User: The target is the AsnC-type helix-turn-helix domain of PYRAB09690, an uncharacterized transcriptional regulator from Pyrococcus abyssi. Where does this antibody Fv meet it?

Target: LDDLDRAILKLLKKDARLTIAEISNQLKKPESTVHFRIKKLQERGIIEKYTIIVGEPIKPRKLALV

Starting Fv: VH: QVQLVQSGAEVKKPGSSVKVSCKASGYSITSTILEWVRQAPGQGLEWMGIILFGAGWTDYNQRFKGRVTITADESTSTAYMELSSLRSEDTAVYYCARFNPSGLRVLDLWGQGTLVTVSS VL: DIVMTQTPLSLSVTPGQPASISCRSSQSLVESNGNTYLHWYLQKPGQSPQLLIYEASNRFSGVPDRFSGSGSGTDFTLKISRVEAEDVGVYYCMQAMDLPDTFGQGTKLEIK

Modelled complex:
Amino acid sequence: LDDLDRAILKLLKKDARLTIAEISNQLKKPESTVHFRIKKLQERGIIEKYTIIVGEPIKPRKLALV
Amino acid sequence: QVQLVQSGAEVKKPGSSVKVSCKASGYSITSTILEWVRQAPGQGLEWMGIILFGAGWTDYNQRFKGRVTITADESTSTAYMELSSLRSEDTAVYYCARFNPSGLRVLDLWGQGTLVTVSS
Amino acid sequence: DIVMTQTPLSLSVTPGQPASISCRSSQSLVESNGNTYLHWYLQKPGQSPQLLIYEASNRFSGVPDRFSGSGSGTDFTLKISRVEAEDVGVYYCMQAMDLPDTFGQGTKLEIK
Repeated sequence: LDDLDRAILKLLKKDARLTIAEISNQLKKPESTVHFRIKKLQERGIIEKYTIIVGEPIKPRKLALV
Repeated sequence: QVQLVQSGAEVKKPGSSVKVSCKASGYSITSTILEWVRQAPGQGLEWMGIILFGAGWTDYNQRFKGRVTITADESTSTAYMELSSLRSEDTAVYYCARFNPSGLRVLDLWGQGTLVTVSS
Repeated sequence: DIVMTQTPLSLSVTPGQPASISCRSSQSLVESNGNTYLHWYLQKPGQSPQLLIYEASNRFSGVPDRFSGSGSGTDFTLKISRVEAEDVGVYYCMQAMDLPDTFGQGTKLEIK
């Protein structure tokens, strides 16, 4: 596993409800890259079939002061 | 008020290390993301690395691989960037910046910068 | 790494005249959800960079409407309709599509 794979797993262990879009935004990686890595982790059995699958992307929002 | 406050300027000798602090105030640093960017005199901006506080994940610009360590202390709301084996070309202003992951991926808050001077 | 190419690198403008800065990326900055991860920052003399335009065309809070951004894909433009003395500084485009973050080399804006 490389550093990106470990980061994805760490985020999903903390909150399995994270979507591909949320993971992509937190790690600043393309959604396709995150999706591909999750698929490979599943194929290798590192994420089992009962682990929550990352769902729909969060819709874009305009920047607001927080 | 929301701000990032960095430690003061430092003068260092070649071969030594520097550790710059970045303290967040006015917002919760838990599960937040900070980046470090430096700027050599008269030069542009250069990304150094990123830390996700909650996940403990870091990523570094390969140019600095092996010399940069970014850490955080959530209890004091402070991030740290340590650069080792300093060279004269490491003379720069070092910035911390808040990365907003809200789908827009902006650096919406910057520290005031820390000048690190490396000279014999 | 995504390469950001900014032109011109230096710009000298008579007050009240327009200015235009180009930024080109080596890869598309548009995500599948339609978001465009191209941002513009201004670094005034002696200051930290500050966010000016996000997602290619949206002005950040407090930014005067004489600043506008446009473009898509790999080609982006920042325009100032009437340059004022307070606009001097170095303008940077930045991509947030794929780490490492990369910036254009900067465009230094001066008043002549």

Expert: The site spans helical surfaces around target Ala7 to Lys14 and Ser24 to Leu27, the Lys28 to Pro30 loop, and Glu31. Numbering is sequential along each chain. All structures and binding effects here are computed and would need confirming by experiment. Each variant is compared with the template, the best design so far.

User: Imagine VH Ala55 to Ile, Trp57 to Tyr and Phe99 to Ser, with VL Glu31 to Asp. How does affinity compare?

Expert: Predicted affinity is far lower. In the template, VH Ala55 touches target Lys10 and Leu11, and VH Trp57 covers Ala7 and Leu27. The variant cannot be placed reliably, leaving the cause unclear.

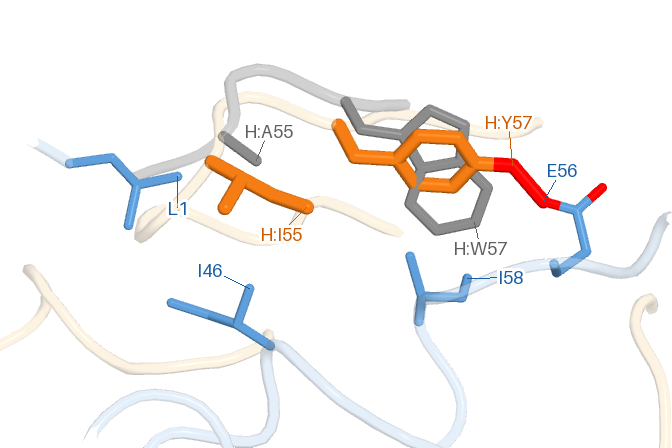
VH Trp57 to Tyr and Ala55 to Ile are superimposed near target Leu1, Ile46, Glu56 and Ile58, with old side chains gray, new ones orange and the target blue. Dashes in these pictures mark polar contacts in a single prediction; a bond that most other predictions lack is treated as absent in the text.

User: Does VL Met97 to Tyr give the target a stronger partner?

Expert: Yes, a stronger one is predicted, and it becomes the template. Both side chains rest on target Pro30, but an aromatic face may fit proline's ring better. VH Arg105 meanwhile loses a hydrogen bond to the target Lys29 backbone.

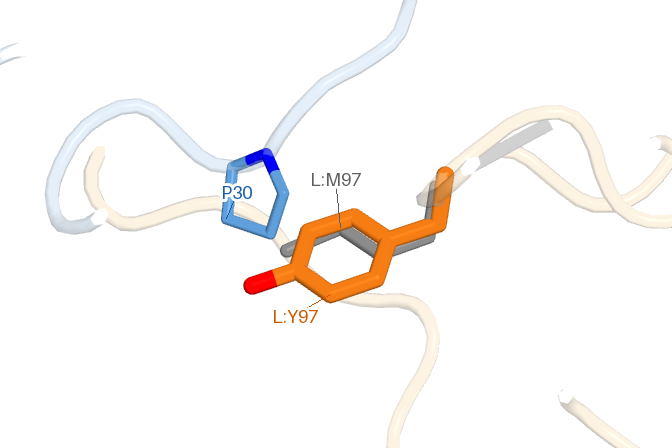
VL Met97 to Tyr is shown beside target Pro30.

User: Does VH Ser102 to His improve recognition?

Expert: No, predicted recognition is about the same, so the template stays. This CDR-H3 serine only grazes target Asn25, and histidine finds no lasting contact.

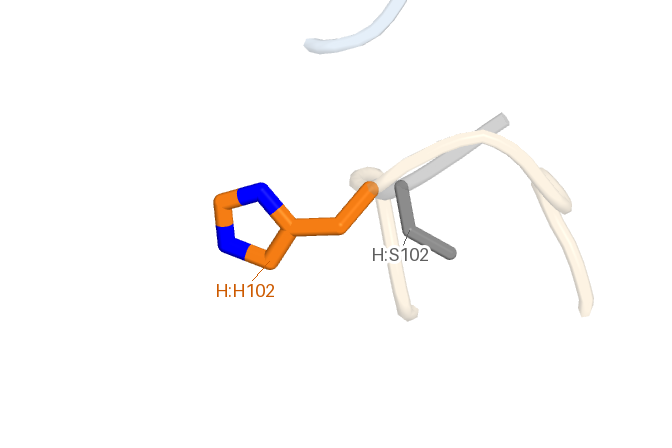
VH Ser102 to His is shown close up.

User: Do VH Gly54 to Ile and Trp57 to Tyr, with VL Glu31 to Asp and Ala96 to Ser, hold the target more firmly?

Expert: No, far less firmly, by prediction. The template's VH Gly54 backbone hydrogen-bonds to target Lys14, and VL Ala96 brushes Lys28. With no dependable structure for the variant, contacts cannot explain the drop.

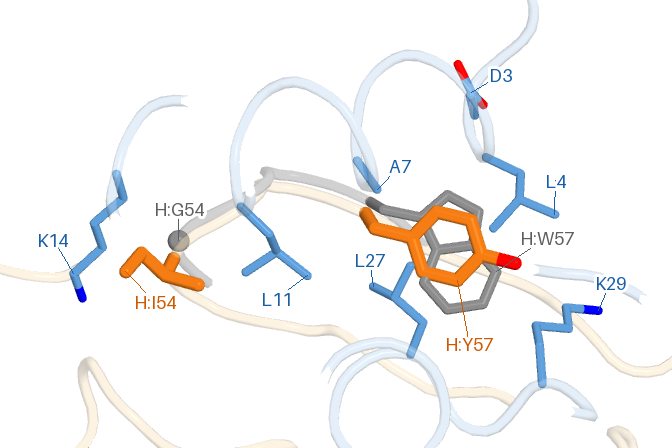
VH Trp57 to Tyr and Gly54 to Ile are superimposed near target Ala7, Leu11, Lys14 and Leu27.

User: Is binding enhanced by VH Phe99 to Ser alone?

Expert: No, computed binding is essentially unaltered, and the template stands. Phenylalanine lies against target Asn25, Gln26 and Lys28, whereas serine scarcely reaches Lys28. New contacts, including VH Ile50 against that lysine, may compensate.

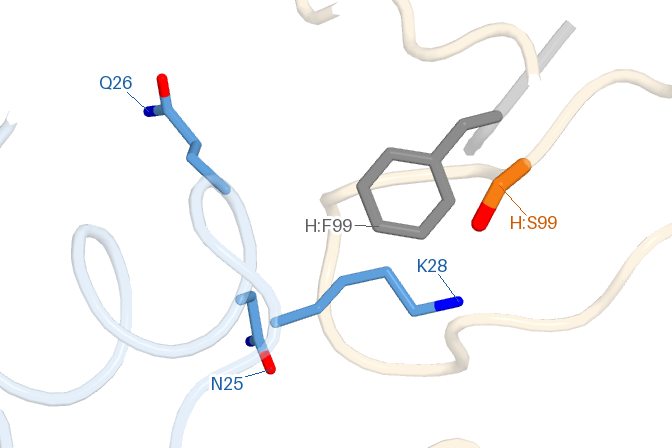
VH Phe99 to Ser is shown with target Asn25, Gln26 and Lys28.

User: Picture VH Gly54 to Ala, Ala55 to Val and Phe99 to Ser, with VL Asn35 to Lys. How does affinity compare?

Expert: Predicted affinity is higher, and all four mutations carry forward. VH Ala54 keeps the backbone bond to target Lys14, while VH Val55 extends packing from Leu11 to Lys10. VH Ser99 and VL Lys35 make no stable target contact. Valine's extra nonpolar surface may help, though no variant isolates it.

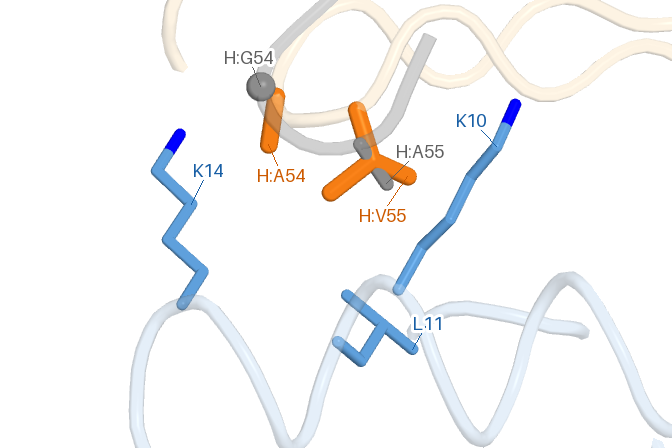
VH Ala55 to Val and Gly54 to Ala appear with target Lys10, Leu11 and Lys14.

User: Does VH Gly103 to Asn make a stronger partner?

Expert: Yes, it is modelled as stronger and becomes the template. Glycine skims target Asn25, and asparagine has no steady contact. However, VH Leu104 now meets target Asn25 and Gln26, and VH Arg105 leans on Asn25, while VH Pro101 leaves Gln26. Replacing flexible glycine plausibly reshapes CDR-H3.

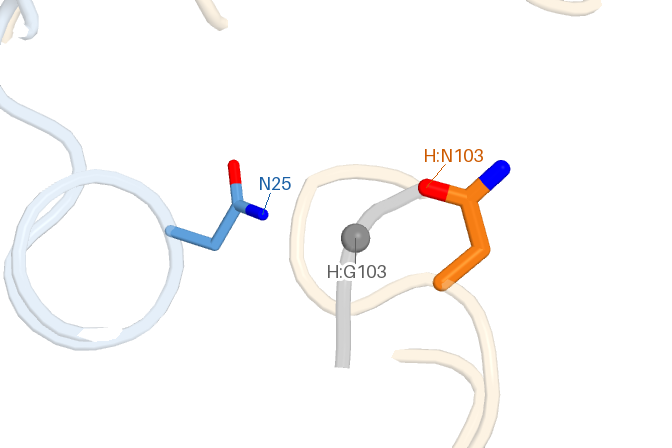
VH Gly103 to Asn is shown near target Asn25.

User: Does recognition improve with VH Ala54 to Ile, Val55 to Ile and Trp57 to Tyr, plus VL Glu31 to Asp?

Expert: No, predicted recognition probably worsens. VH Ile55 and Tyr57 touch more of the target, but VH Ile54 loses the backbone bond to target Lys14. VL Asp31 still puts negative charge beside target Glu31. Broader contact need not mean a better fit.

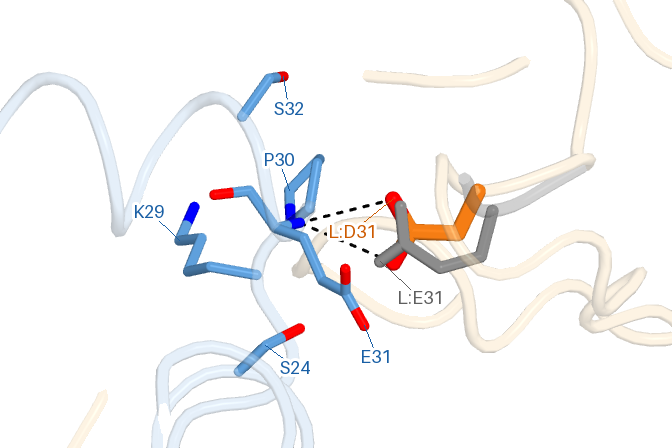
VL Glu31 to Asp appears with target Lys29, Pro30 and Glu31.

User: Does VH Ile33 to Asp leave the target bound more firmly?

Expert: No, about as firmly in the prediction, so isoleucine stays. Aspartate trades packing on target Gln26 for a salt bridge to Lys28, but VH Glu35 loses its own bridge to that lysine. The changes may cancel.

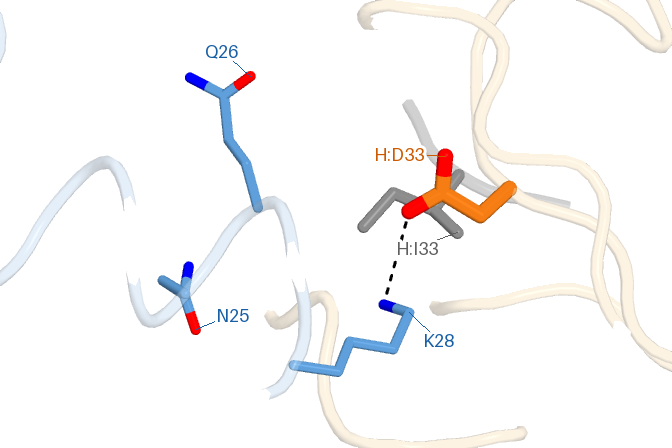
VH Ile33 to Asp is shown with target Asn25, Gln26 and Lys28.

User: Is binding enhanced by VH Ile50 to Tyr?

Expert: No, predicted binding is greatly diminished. Isoleucine sits against target Lys28. A bulky ring might crowd that lysine, but the variant's placement is too uncertain to tell.

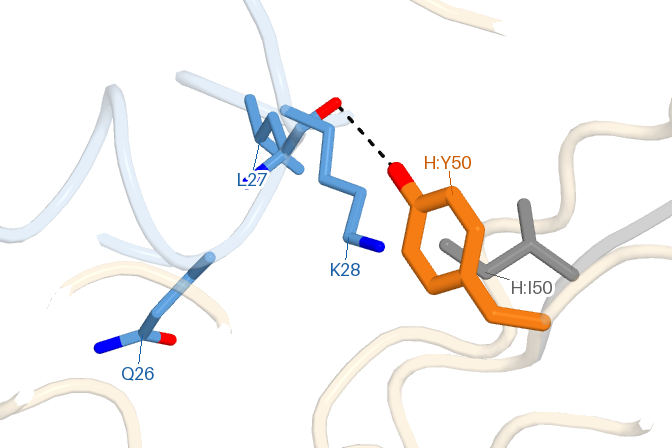
VH Ile50 to Tyr appears with target Gln26, Leu27 and Lys28.

User: Consider VH Leu52 to Tyr with VL Asn33 to Ala, Tyr97 to Arg and Asp101 to Glu. How does affinity compare?

Expert: Expected affinity is far lower. VH Tyr52 still touches target Leu11 and now hydrogen-bonds to Gln26, and VL Glu101 preserves the Lys28 salt bridge. But VL Arg97 hardly reaches target Pro30, VL Ala33 loses a faint contact with Glu31, and CDR-H3 packing on Asn25 disappears. These losses may contribute.

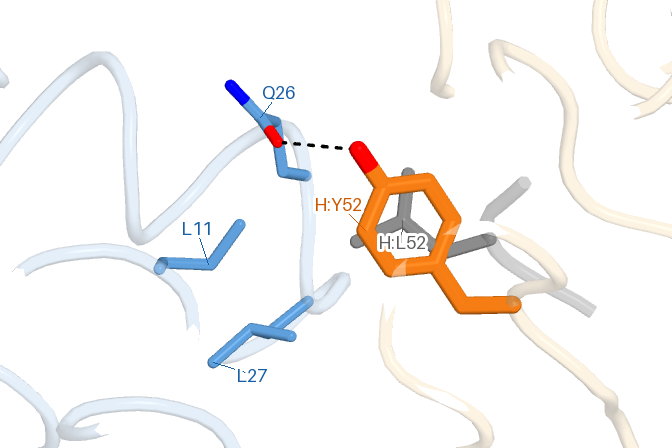
VH Leu52 to Tyr is shown with target Leu11, Gln26 and Leu27.

User: Do VH Ala54 to Val, Val55 to Ile and Trp57 to Phe, with VL Tyr97 to Leu, make a stronger partner?

Expert: No, a weaker one is predicted. Packing persists at the mutated sites, but VH Val54 loses the backbone bond to target Lys14, and target Pro30 loses its aromatic neighbour. Either could matter, as could the smaller ring at VH position 57.

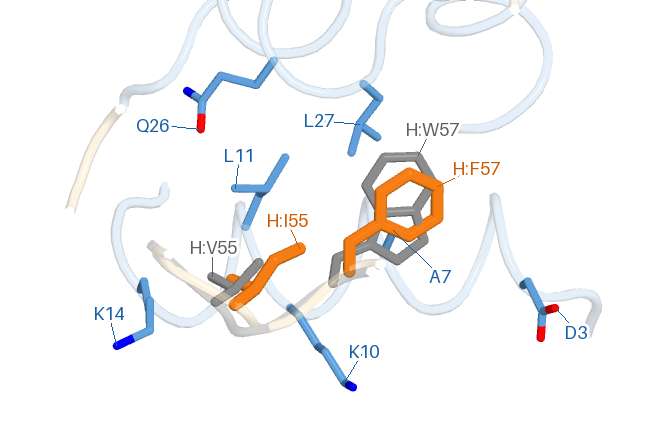
VH Val55 to Ile and Trp57 to Phe appear with target Ala7, Lys10, Leu11 and Leu27.

User: Do VH Ala54 to Phe, Trp57 to Tyr and Ser102 to His, with VL Tyr97 to Leu, improve recognition?

Expert: No, computed recognition worsens. The mutated positions keep their contacts, including the bond to target Lys14, so these offer little explanation. Elsewhere, VH Leu52 and Arg105 lose packing on target Leu11 and Asn25, respectively.

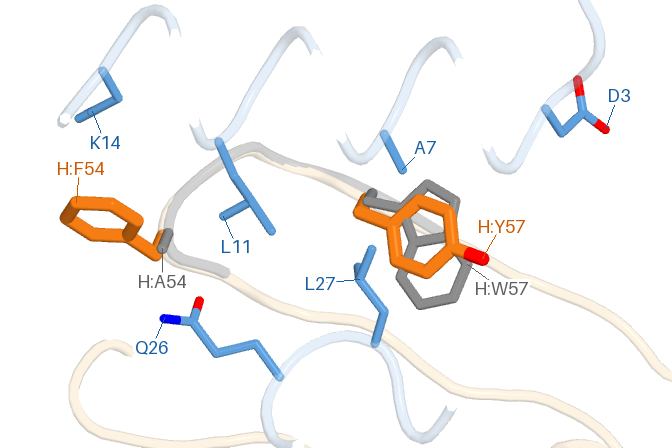
VH Trp57 to Tyr and Ala54 to Phe appear with target Ala7, Lys14 and Leu27.

User: Is the target held more firmly with VH Leu52 to Asn, Trp57 to Asn and Leu107 to Tyr, plus VL Tyr97 to Leu?

Expert: No, far less firmly in the prediction, with no trustworthy binding arrangement. VH Leu52 and Trp57 cover target Leu11, Ala7 and Leu27, a nonpolar patch that small, polar asparagines probably suit poorly. The other mutations may contribute too.

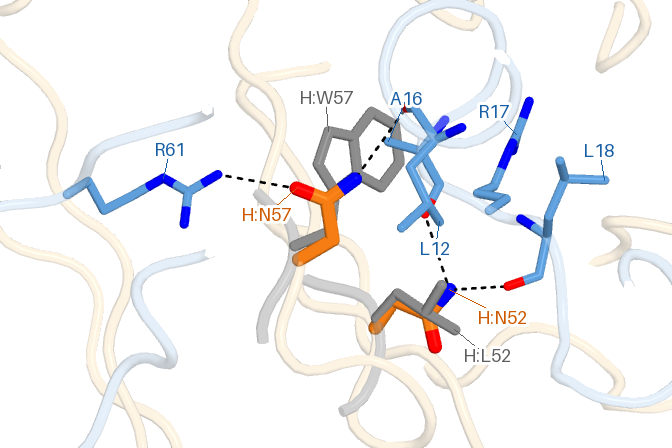
VH Trp57 to Asn and Leu52 to Asn are superimposed near target Leu12, Arg17 and Leu18.

User: Is binding enhanced by VH Val55 to Glu?

Expert: No, modelled binding is sharply diminished, and the pose is uncertain. Valine packs against target Lys10 and Leu11. Despite the nearby lysine, burying a charge against leucine is likely costly.

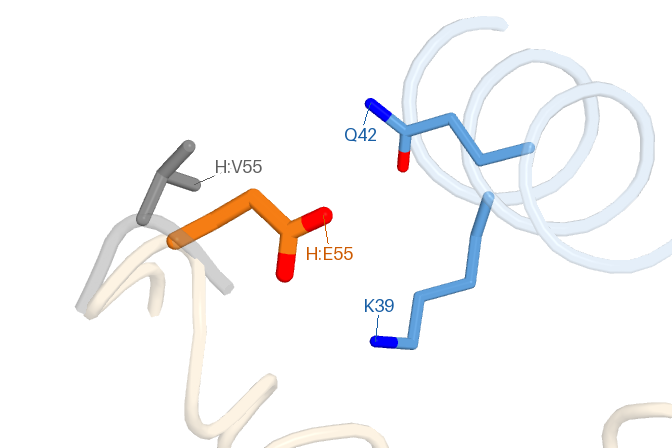
VH Val55 to Glu is superimposed near target Lys39 and Gln42.

User: Imagine only VH Arg105 to Gln. How does affinity compare?

Expert: Predicted affinity is far lower. Glutamine still hydrogen-bonds to target Ser24 and Asn25 but misses the Lys29 backbone. VL Leu99 also loses a bond to target Lys29, and VH Leu104 leaves Asn25 and Gln26. Arginine's reach may tie helix and loop contacts together.

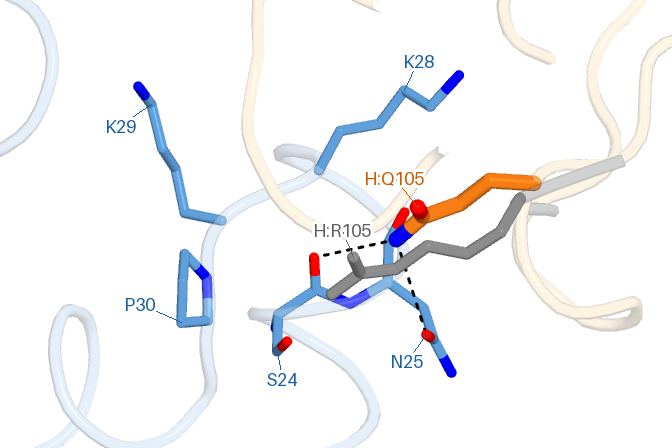
VH Arg105 to Gln appears with target Ser24, Asn25, Lys28 and Lys29.

User: Does VH Trp57 to Lys give a stronger partner?

Expert: No, a far weaker one is predicted, without a reliable pose. Flexible, charged lysine presumably cannot replace tryptophan's broad face over target Ala7 and Leu27.

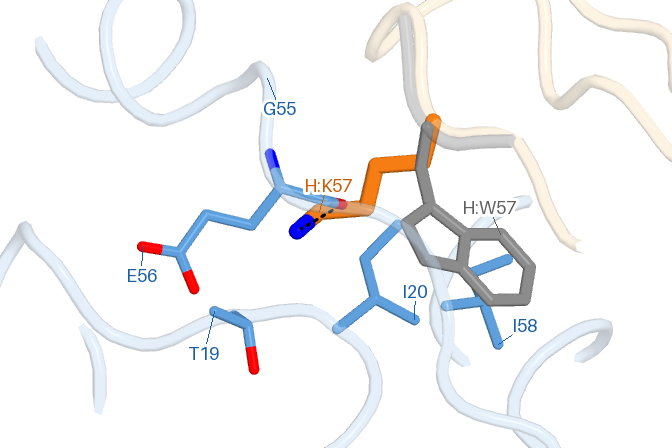
VH Trp57 to Lys is superimposed near target Thr19, Ile20 and Glu56.

User: Which design ranks best overall?

Expert: The template carrying VH Ala54, Val55, Ser99 and Asn103 with VL Lys35 and Tyr97, which is predicted to bind far better than the start.

Its sequence: VH: QVQLVQSGAEVKKPGSSVKVSCKASGYSITSTILEWVRQAPGQGLEWMGIILFAVGWTDYNQRFKGRVTITADESTSTAYMELSSLRSEDTAVYYCARSNPSNLRVLDLWGQGTLVTVSS VL: DIVMTQTPLSLSVTPGQPASISCRSSQSLVESNGKTYLHWYLQKPGQSPQLLIYEASNRFSGVPDRFSGSGSGTDFTLKISRVEAEDVGVYYCMQAYDLPDTFGQGTKLEIK

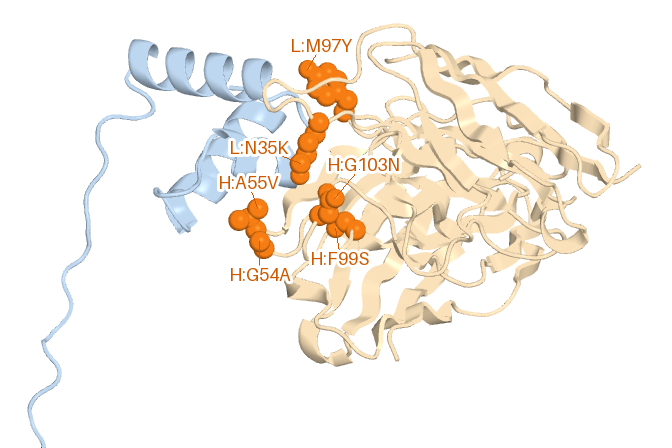
The whole complex shows the target in pale blue and the binder in pale orange, with side chains changed from the start as orange spheres.

User: What does this target want from a binder?

Expert: The predictions favor nonpolar cover over target Ala7, Leu11 and Leu27 from VH Leu52, Val55 and Trp57, with a backbone hydrogen bond from VH Ala54 to target Lys14. Around target Asn25, they favor the long, hydrogen-bonding VH Arg105 and packing by VH Leu104, apparently helped indirectly by VH Asn103.

At the target's loop, the favored design offers acids and a ring: VH Glu35 and VL Asp101 for Lys28, VL Asp98 for Lys29, and VL Tyr97 for Pro30. VL Leu99 adds backbone hydrogen bonds.

The predictions argue against glutamate at VH position 55, lysine at 57, tyrosine at 50 and glutamine at 105. Combinations that enlarge VH position 54 while replacing VH Trp57 also tend to fare worse, and a new salt bridge that merely displaces another brings no expected gain.